# Minibinder replacements against a CobW C-terminal domain

The target was a CobW C-terminal domain-containing protein from a Deltaproteobacteria bacterium.

Target sequence: MKSVDGQVIPVEVERVWAAQHEHDDEVGSVAIEVYGDVAPEKFNVWMGNLIRERGVDIFRTKGFISFAGEPERFVFQGVHMLITGQPDRPWGDAPRRNQLVFIGRNLDEESMTQGFKSCLV

Starting binder: DREEVLRLAKRMLDALDEAARKNPIYRKMAKKQKRLIRKEVRAFKKTGDSSRLRAQYRFAIMIGFFDQ

Predicted complex (target, then binder):
């Protein structure tokens, strides 16, 4: 429970507050949207490397992916490093599109976008 | 093969239980995902169609889900 009415705050609380704000300076999001089919083996390598290198900095993930050869849209979701995914619904006549959203700190939008695009067939 | 598909599902369920045990932050997501997997197992038992469970399992392998 916090007070916002100008109450004096102990030093320990000030240190925690400062640390939280310091880390929040670089919190942002990366959104990737591109049409085309994703090669599963390339995505495996790219996502695996991303999780190993940046996983502690990624707080939330979500999206959907058009995997080559798969008739259904694949949705995924993540909280920190726990990421799961499953088929959602058939593409049918819908344009095959990919959308990925990552929320975290110190994320490199250009690098992540180009890395994902390199997974396209 | 029916027994193979049930083993894949059990492996995913067990891994979600382990994740929730190791870190409370995962409990809500793990519970939700287990409910989804159990629903897909029931559908598989009713229809014989394993494609959705196999696709979910392949994704888990792909992202290193079991390498915790």

All structures and binding changes here came from a computational model that scored predicted interfaces, and none was measured.

## Helices 2 and 3 against the target's strands

Trial 1, Q33S/F59Y, was predicted to be severely damaging. The binder's Gln33, in helix 2, had hydrogen-bonded to target Thr84 and Gln86, whereas the shorter serine only grazed Thr84. In helix 3, tyrosine gained a hydrogen bond to target Glu70 but lost phenylalanine's packing on target Phe76, Thr84 and Gly85. Its hydroxyl may have drawn the ring out of a hydrophobic site. The starting design remained the template.

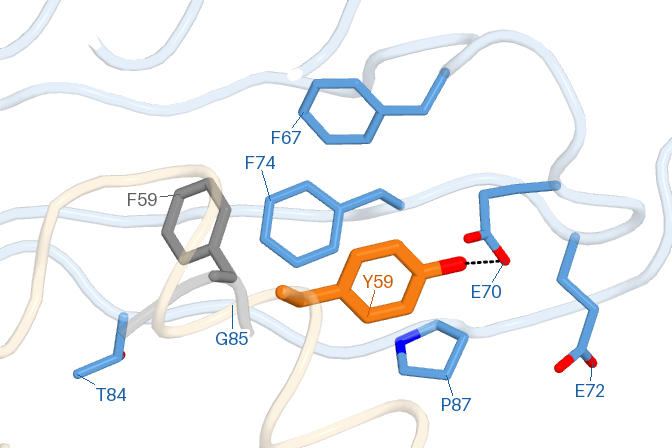
F59Y near target Phe67, Glu70 and Phe74, with the old side chain gray, the new one orange and target residues blue. Throughout, dashed lines are the polar contacts of just the one model drawn; only those that persist from model to model count as bonds in the text.

In trial 2, I25M/Q56A/I63F, predicted affinity was much lower. The binder's Met25 kept isoleucine's contact with target His80, but Ala56 lost glutamine's packing on target Gln86. The larger Phe63 reached beyond target Ile83 to Phe43 and Met47, while the binder's Phe59 and Met62 both left target Phe67. The added ring may have displaced its neighbors.

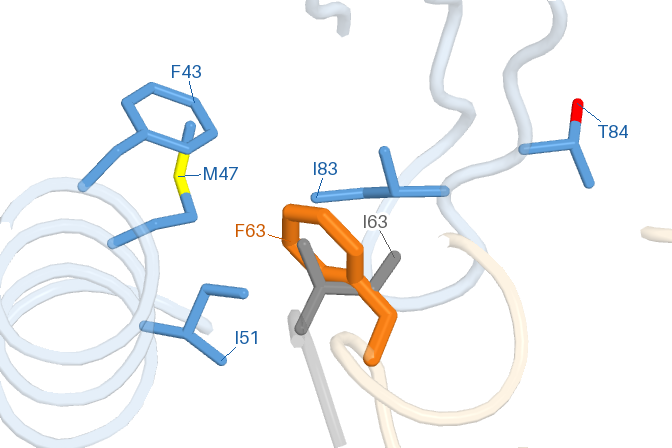
I63F beside target Phe43, Met47 and Ile83.

## Helix 1 and the contacts along helix 3

Trial 3, L16Q/A19L, was far inferior by the score. These helix 1 positions kept their contacts, 16 faintly with target Thr84 and 19 with target Leu82. However, the binder's Met29 lost target Gln77, and its Gln33 lost the hydrogen bond to Thr84. Extra bulk at 19 or polarity at 16 may have unsettled helix 2.

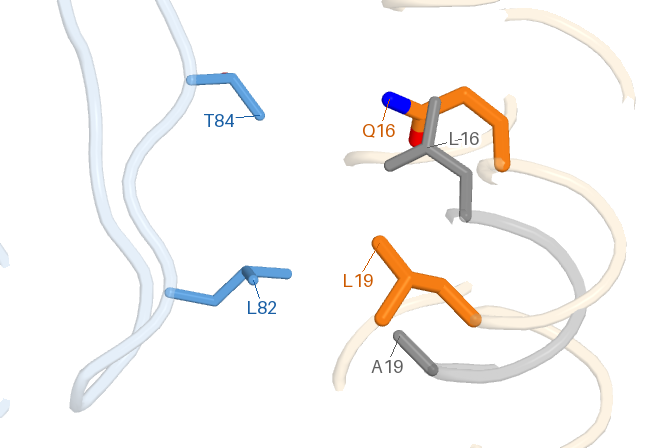
A19L and L16Q with target Leu82 and Thr84.

With A19L/A55G in trial 4, the modelled interaction got much weaker, and no reliable pose emerged. The binder's Ala19 had rested on target Leu82, and its Ala55 on target Phe74 and Pro87. Glycine removed a packing methyl group and tends to destabilize helices, though Leu19 could equally have been responsible.

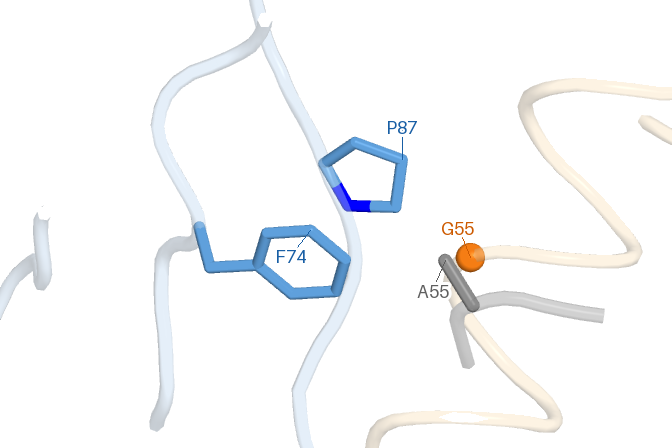
A55G with target Phe74 and Pro87.

Trial 5, R52N/Q56L/F59W, was predicted to weaken binding greatly. The binder's Arg52 had formed a salt bridge with target Glu72 and a hydrogen bond to the Pro87 backbone, and the short, neutral asparagine kept neither. Leu56 still lay against target Gln86. Trp59 held target Phe67 and Phe74 but lost Phe76, Thr84 and Gly85, suggesting that the larger ring fitted poorly.

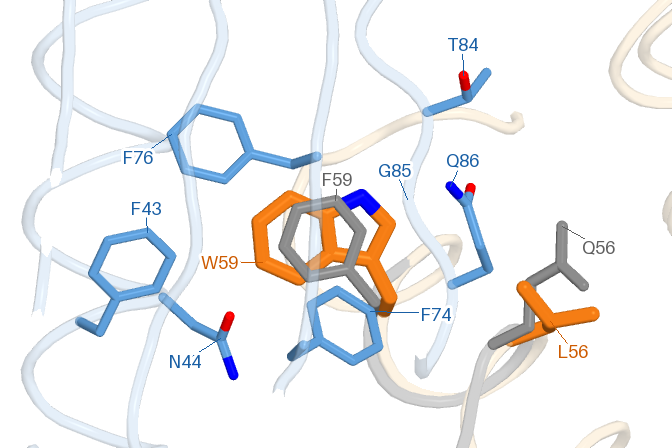
F59W and Q56L near target Phe74, Phe76 and Gln86.

## Around target residues 78 to 87

Trial 6, L8D/M29L/I63T, was predicted to be advantageous and became the template. Binder position 8 had no stable target contact before or after. Leu29 kept methionine's packing on target Gly78, Val79, Leu82 and Thr84 but gave up Gln77 and Ile83, while Thr63 stayed on Ile83. The binder's Phe59 now reached target Phe43, and its Gln33 hydrogen-bonded to the target's Gly85 backbone. More compact side chains may have let the helices settle better, but no single replacement could be credited.

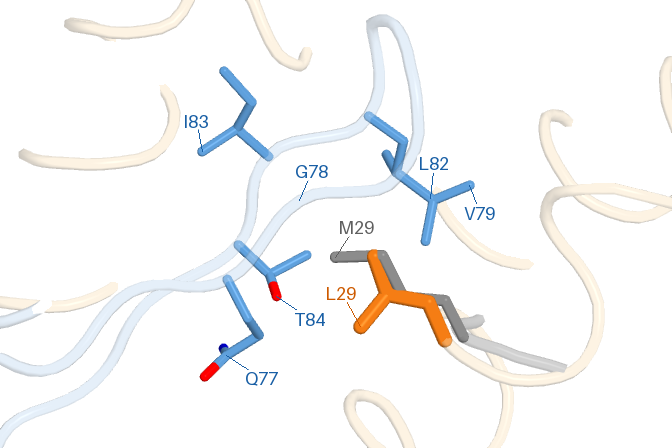
M29L against target Gly78, Val79, Leu82 and Thr84.

Predicted affinity fell far below the new template's in trial 7, I25E/Q33M/F59M. The binder's Glu25 gained a hydrogen bond to target His80, but Met33 could not make glutamine's hydrogen bonds. Met59 left the target's phenylalanines and packed on Asn44 and Ile83. The pose shifted, and the binder's Arg52 lost its salt bridge, consistent with the ring at 59 acting as an anchor.

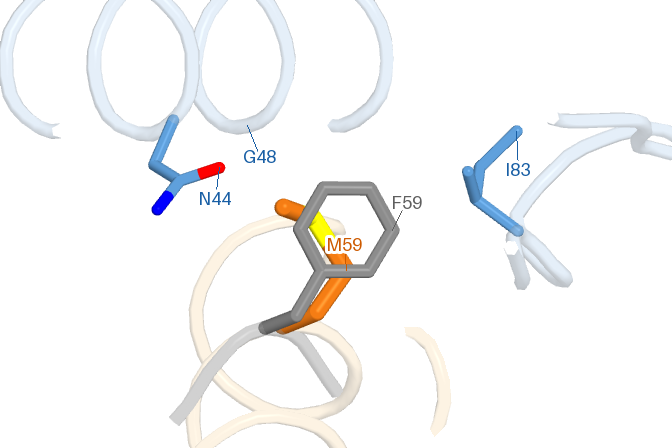
F59M near target Asn44, Gly48 and Ile83, with the old binder laid onto the new pose.

Trial 8, Y26F/L29S, was predicted to be strongly damaging. In helix 2, Phe26 kept tyrosine's contacts with target His80 and Leu82 and added Val79. Ser29 retained only Val79, losing target Gly78, Leu82 and Thr84. A small polar side chain probably left this largely nonpolar patch poorly covered.

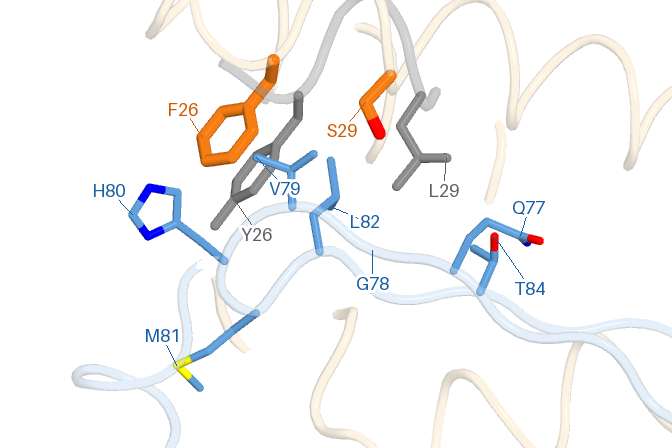
Y26F and L29S near target Val79, His80, Leu82 and Thr84.

E18R/Q56M, in trial 9, was superior by the score and was carried forward as the template. Binder position 18 reversed its charge without steadily touching the target in either form. Met56 kept glutamine's packing on target Gln86 and extended to Pro87, whose nonpolar ring plausibly suited a flexible hydrophobic chain. The gain came even though the binder's Gln33 lost its hydrogen bond to Gln86, and it could not be assigned to either replacement alone.

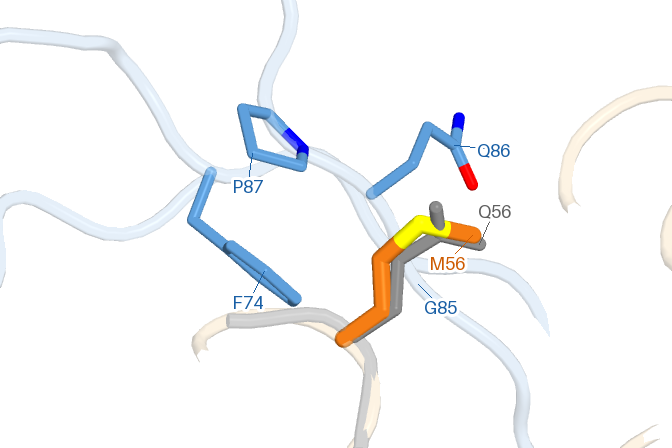
Q56M beside target Gln86 and Pro87.

Trial 10, Y26H/A55S/T63N, was predicted to weaken binding. The binder's His26 stayed on target Leu82, but Ser55 largely lost alanine's packing on target Phe74. In the template, Thr63 had both packed on target Ile83 and hydrogen-bonded to its backbone, and asparagine did neither. Threonine's pairing of a methyl and a hydroxyl appeared better matched to that strand.

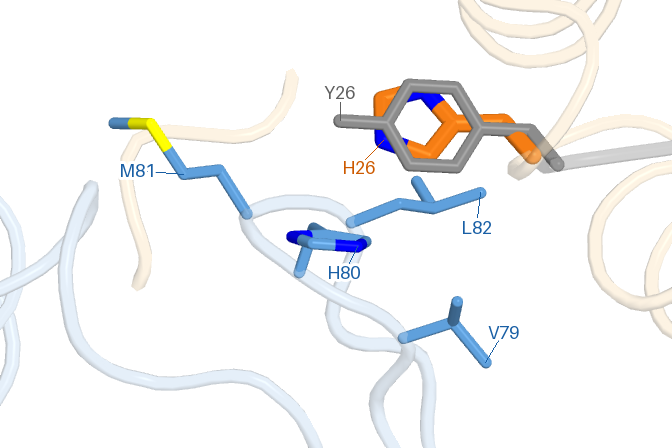
Y26H with target Val79, His80, Met81 and Leu82.

## The aromatic patch and the binder's tail

Trial 11, Q33F/F59R/F65M, was far inferior by the score and gave no dependable pose. The replacements removed the binder's hydrogen bond from Gln33 to the target's Gly85 backbone, and the ring of Phe65, in the tail, that had covered target Leu82 and Thr84. Arg59 also brought a charge to the site lined by target Phe43, Phe67, Phe74 and Phe76, where burying it would probably be costly.

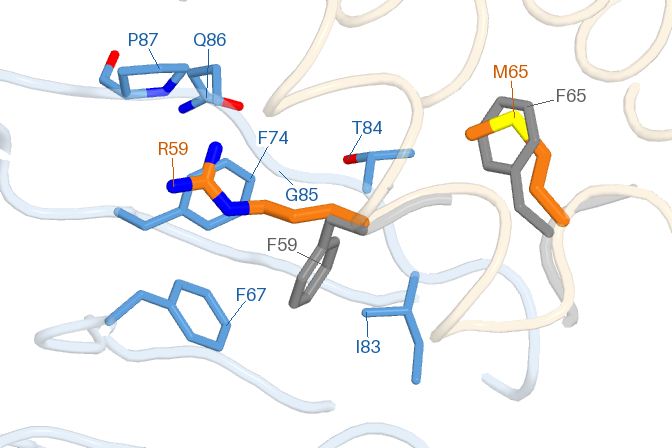
F59R and F65M near target Phe67, Phe74 and Thr84, with the variant laid onto the earlier design's pose.

The modelled interaction also got much weaker in trial 12, M56F/F59S/F65T. The binder's Phe56 preserved methionine's contacts with target Gln86 and Pro87. However, Ser59 kept only target Phe74, Thr65 had no lasting contact, and the pose moved. The new ring at 56 apparently could not make up for those lost at 59 and 65.

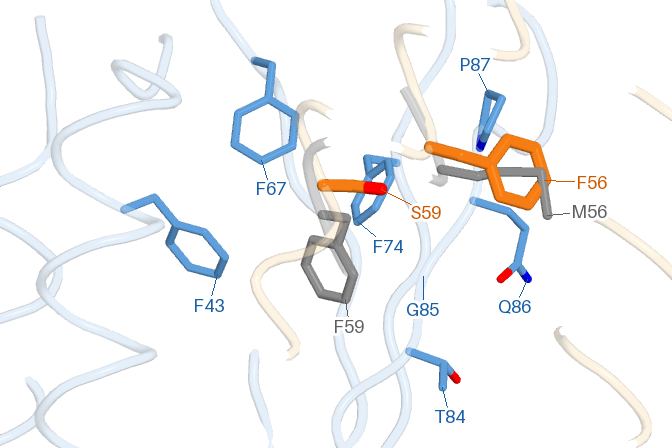
F59S and M56F near target Phe74, Gln86 and Pro87.

For trial 13, Q33M/M62Q/F66L, predicted affinity was much lower. The binder's Met33 stayed on target Thr84 without glutamine's hydrogen bond, and position 66 remained free of steady contacts. Met62, in helix 3, had packed on target Pro40, Phe43, Asn44 and Phe67, but glutamine kept only Asn44. Its polar amide probably suited that mostly hydrophobic surface poorly.

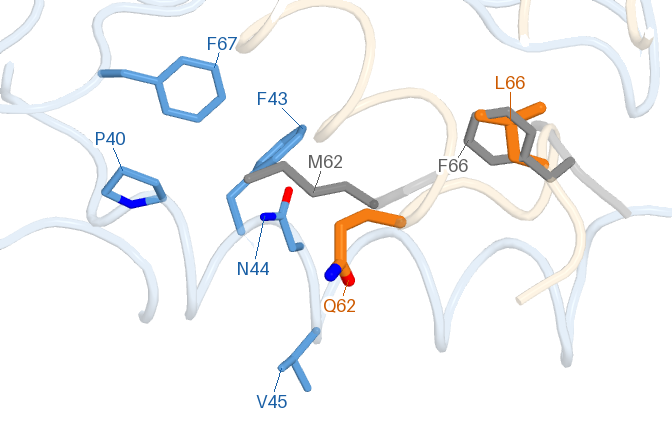
M62Q and F66L with target Pro40, Phe43, Asn44 and Phe67.

## Target Leu82 to Gln86 and the neighboring helix

Trial 14, L16A/L36M, was predicted to be tolerated, leaving the template unchanged. The binder's Ala16 lost leucine's contact with target Leu82, but Ala19 picked that residue up, perhaps compensating. In helix 2, Met36 packed on target Gln86 as leucine had.

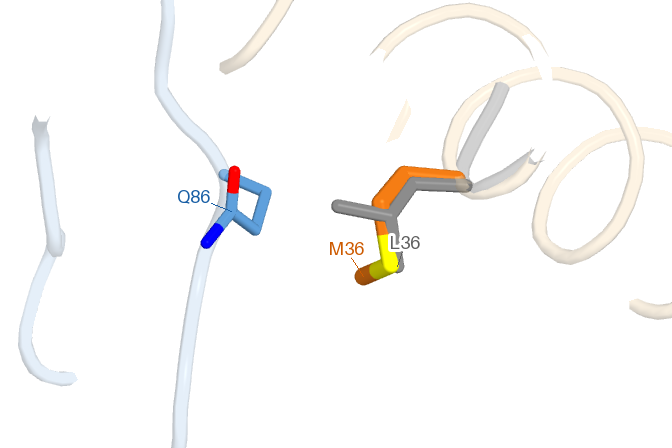
L36M beside target Gln86.

Trial 15, Q33D/F59I/M62I, was predicted to weaken binding sharply, and the model could not place the binder reliably. Aspartate put a charge where the binder's Gln33 had met the target's Gly85 backbone. The isoleucines were hydrophobic, but their short, branched shapes may have failed to reach the target phenylalanines as Phe59 and Met62 had.

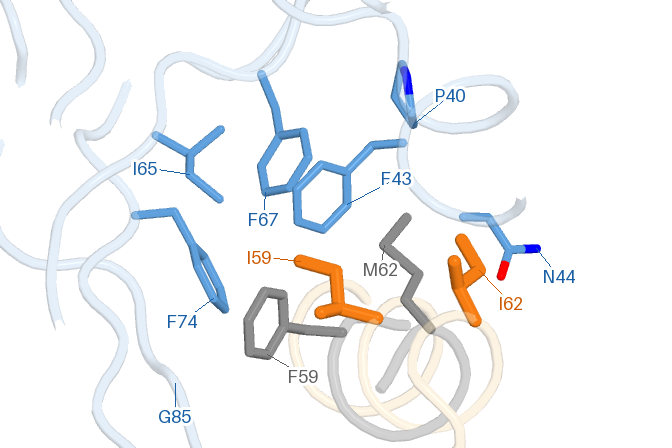
F59I and M62I near target Phe43, Phe67 and Phe74, with the variant laid onto the earlier design's pose.

In trial 16, I25L/Q33N, predicted affinity was about the same, and the template was kept. The binder's Leu25 held target Val79 but lost His80. Asn33 still packed on target Thr84 without the hydrogen bond to Gly85, so that bond appeared dispensable here.

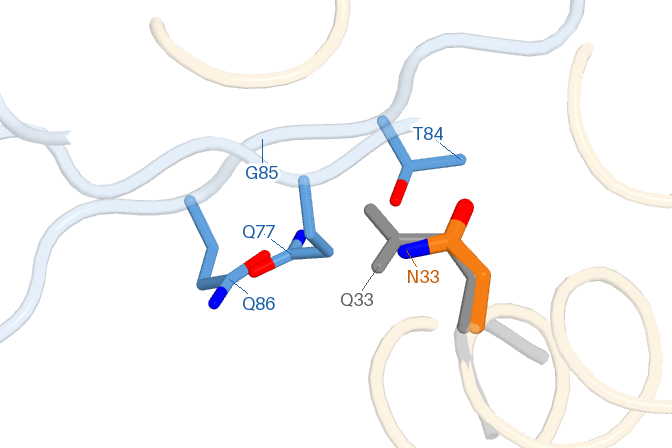
Q33N beside target Thr84, Gly85 and Gln86.

Trial 17, Q33K/R52Y/M62F, was predicted to be severely damaging and produced no trustworthy pose. Lysine placed a charge where the binder's Gln33 had packed on target Thr84. Tyrosine could not reproduce Arg52's salt bridge to target Glu72, and a rigid ring at 62 may have crowded target Pro40 and Phe43. Without a pose, these explanations remained tentative.

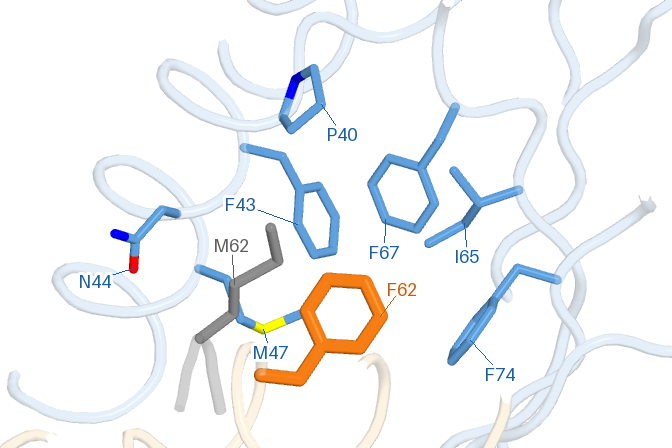
M62F near target Pro40, Phe43 and Phe67, with the variant laid onto the earlier design's pose.

## The resulting interface

The best design was the template from trial 9, carrying L8D/E18R/M29L/Q56M/I63T. It was far superior to the start by the score, and its interface was predicted with confidence.

Final binder: DREEVLRDAKRMLDALDRAARKNPIYRKLAKKQKRLIRKEVRAFKKTGDSSRLRAMYRFAIMTGFFDQ

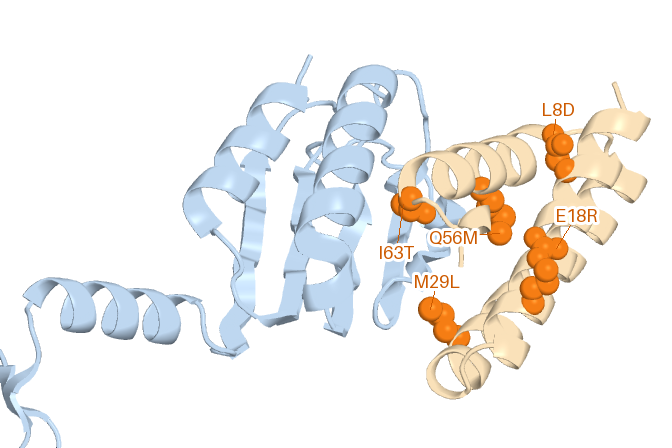
The whole final complex, with the target pale blue, the binder pale orange and the side chains that differ from the start as orange spheres.

The predictions favored a hydrophobic center on helix 3, with the binder's Phe59 among target Phe43, Phe67, Phe74 and Phe76, and its flexible Met62 against target Pro40 and Phe43. Every trial that replaced either fared far worse, although each included other replacements. Beside them, the favored binder residues were a small Ala55 on target Phe74, Met56 over target Gln86 and Pro87, and Thr63 at the target's Ile83 backbone. The binder's Arg52 and Arg58 supplied salt bridges to target Glu72 and Glu70, though position 58 was never varied.

Around target Val79, Leu82 and Thr84, the predictions favored nonpolar cover from the binder's Leu29 and Phe65, with a neutral amide at 33. Binder positions 16, 25 and 36 accepted modest nonpolar replacements. The predictions argued against designs with leucine at 19, a bulky ring at 63, no positive charge at 52, or small polar or charged side chains in place of the hydrophobic anchors.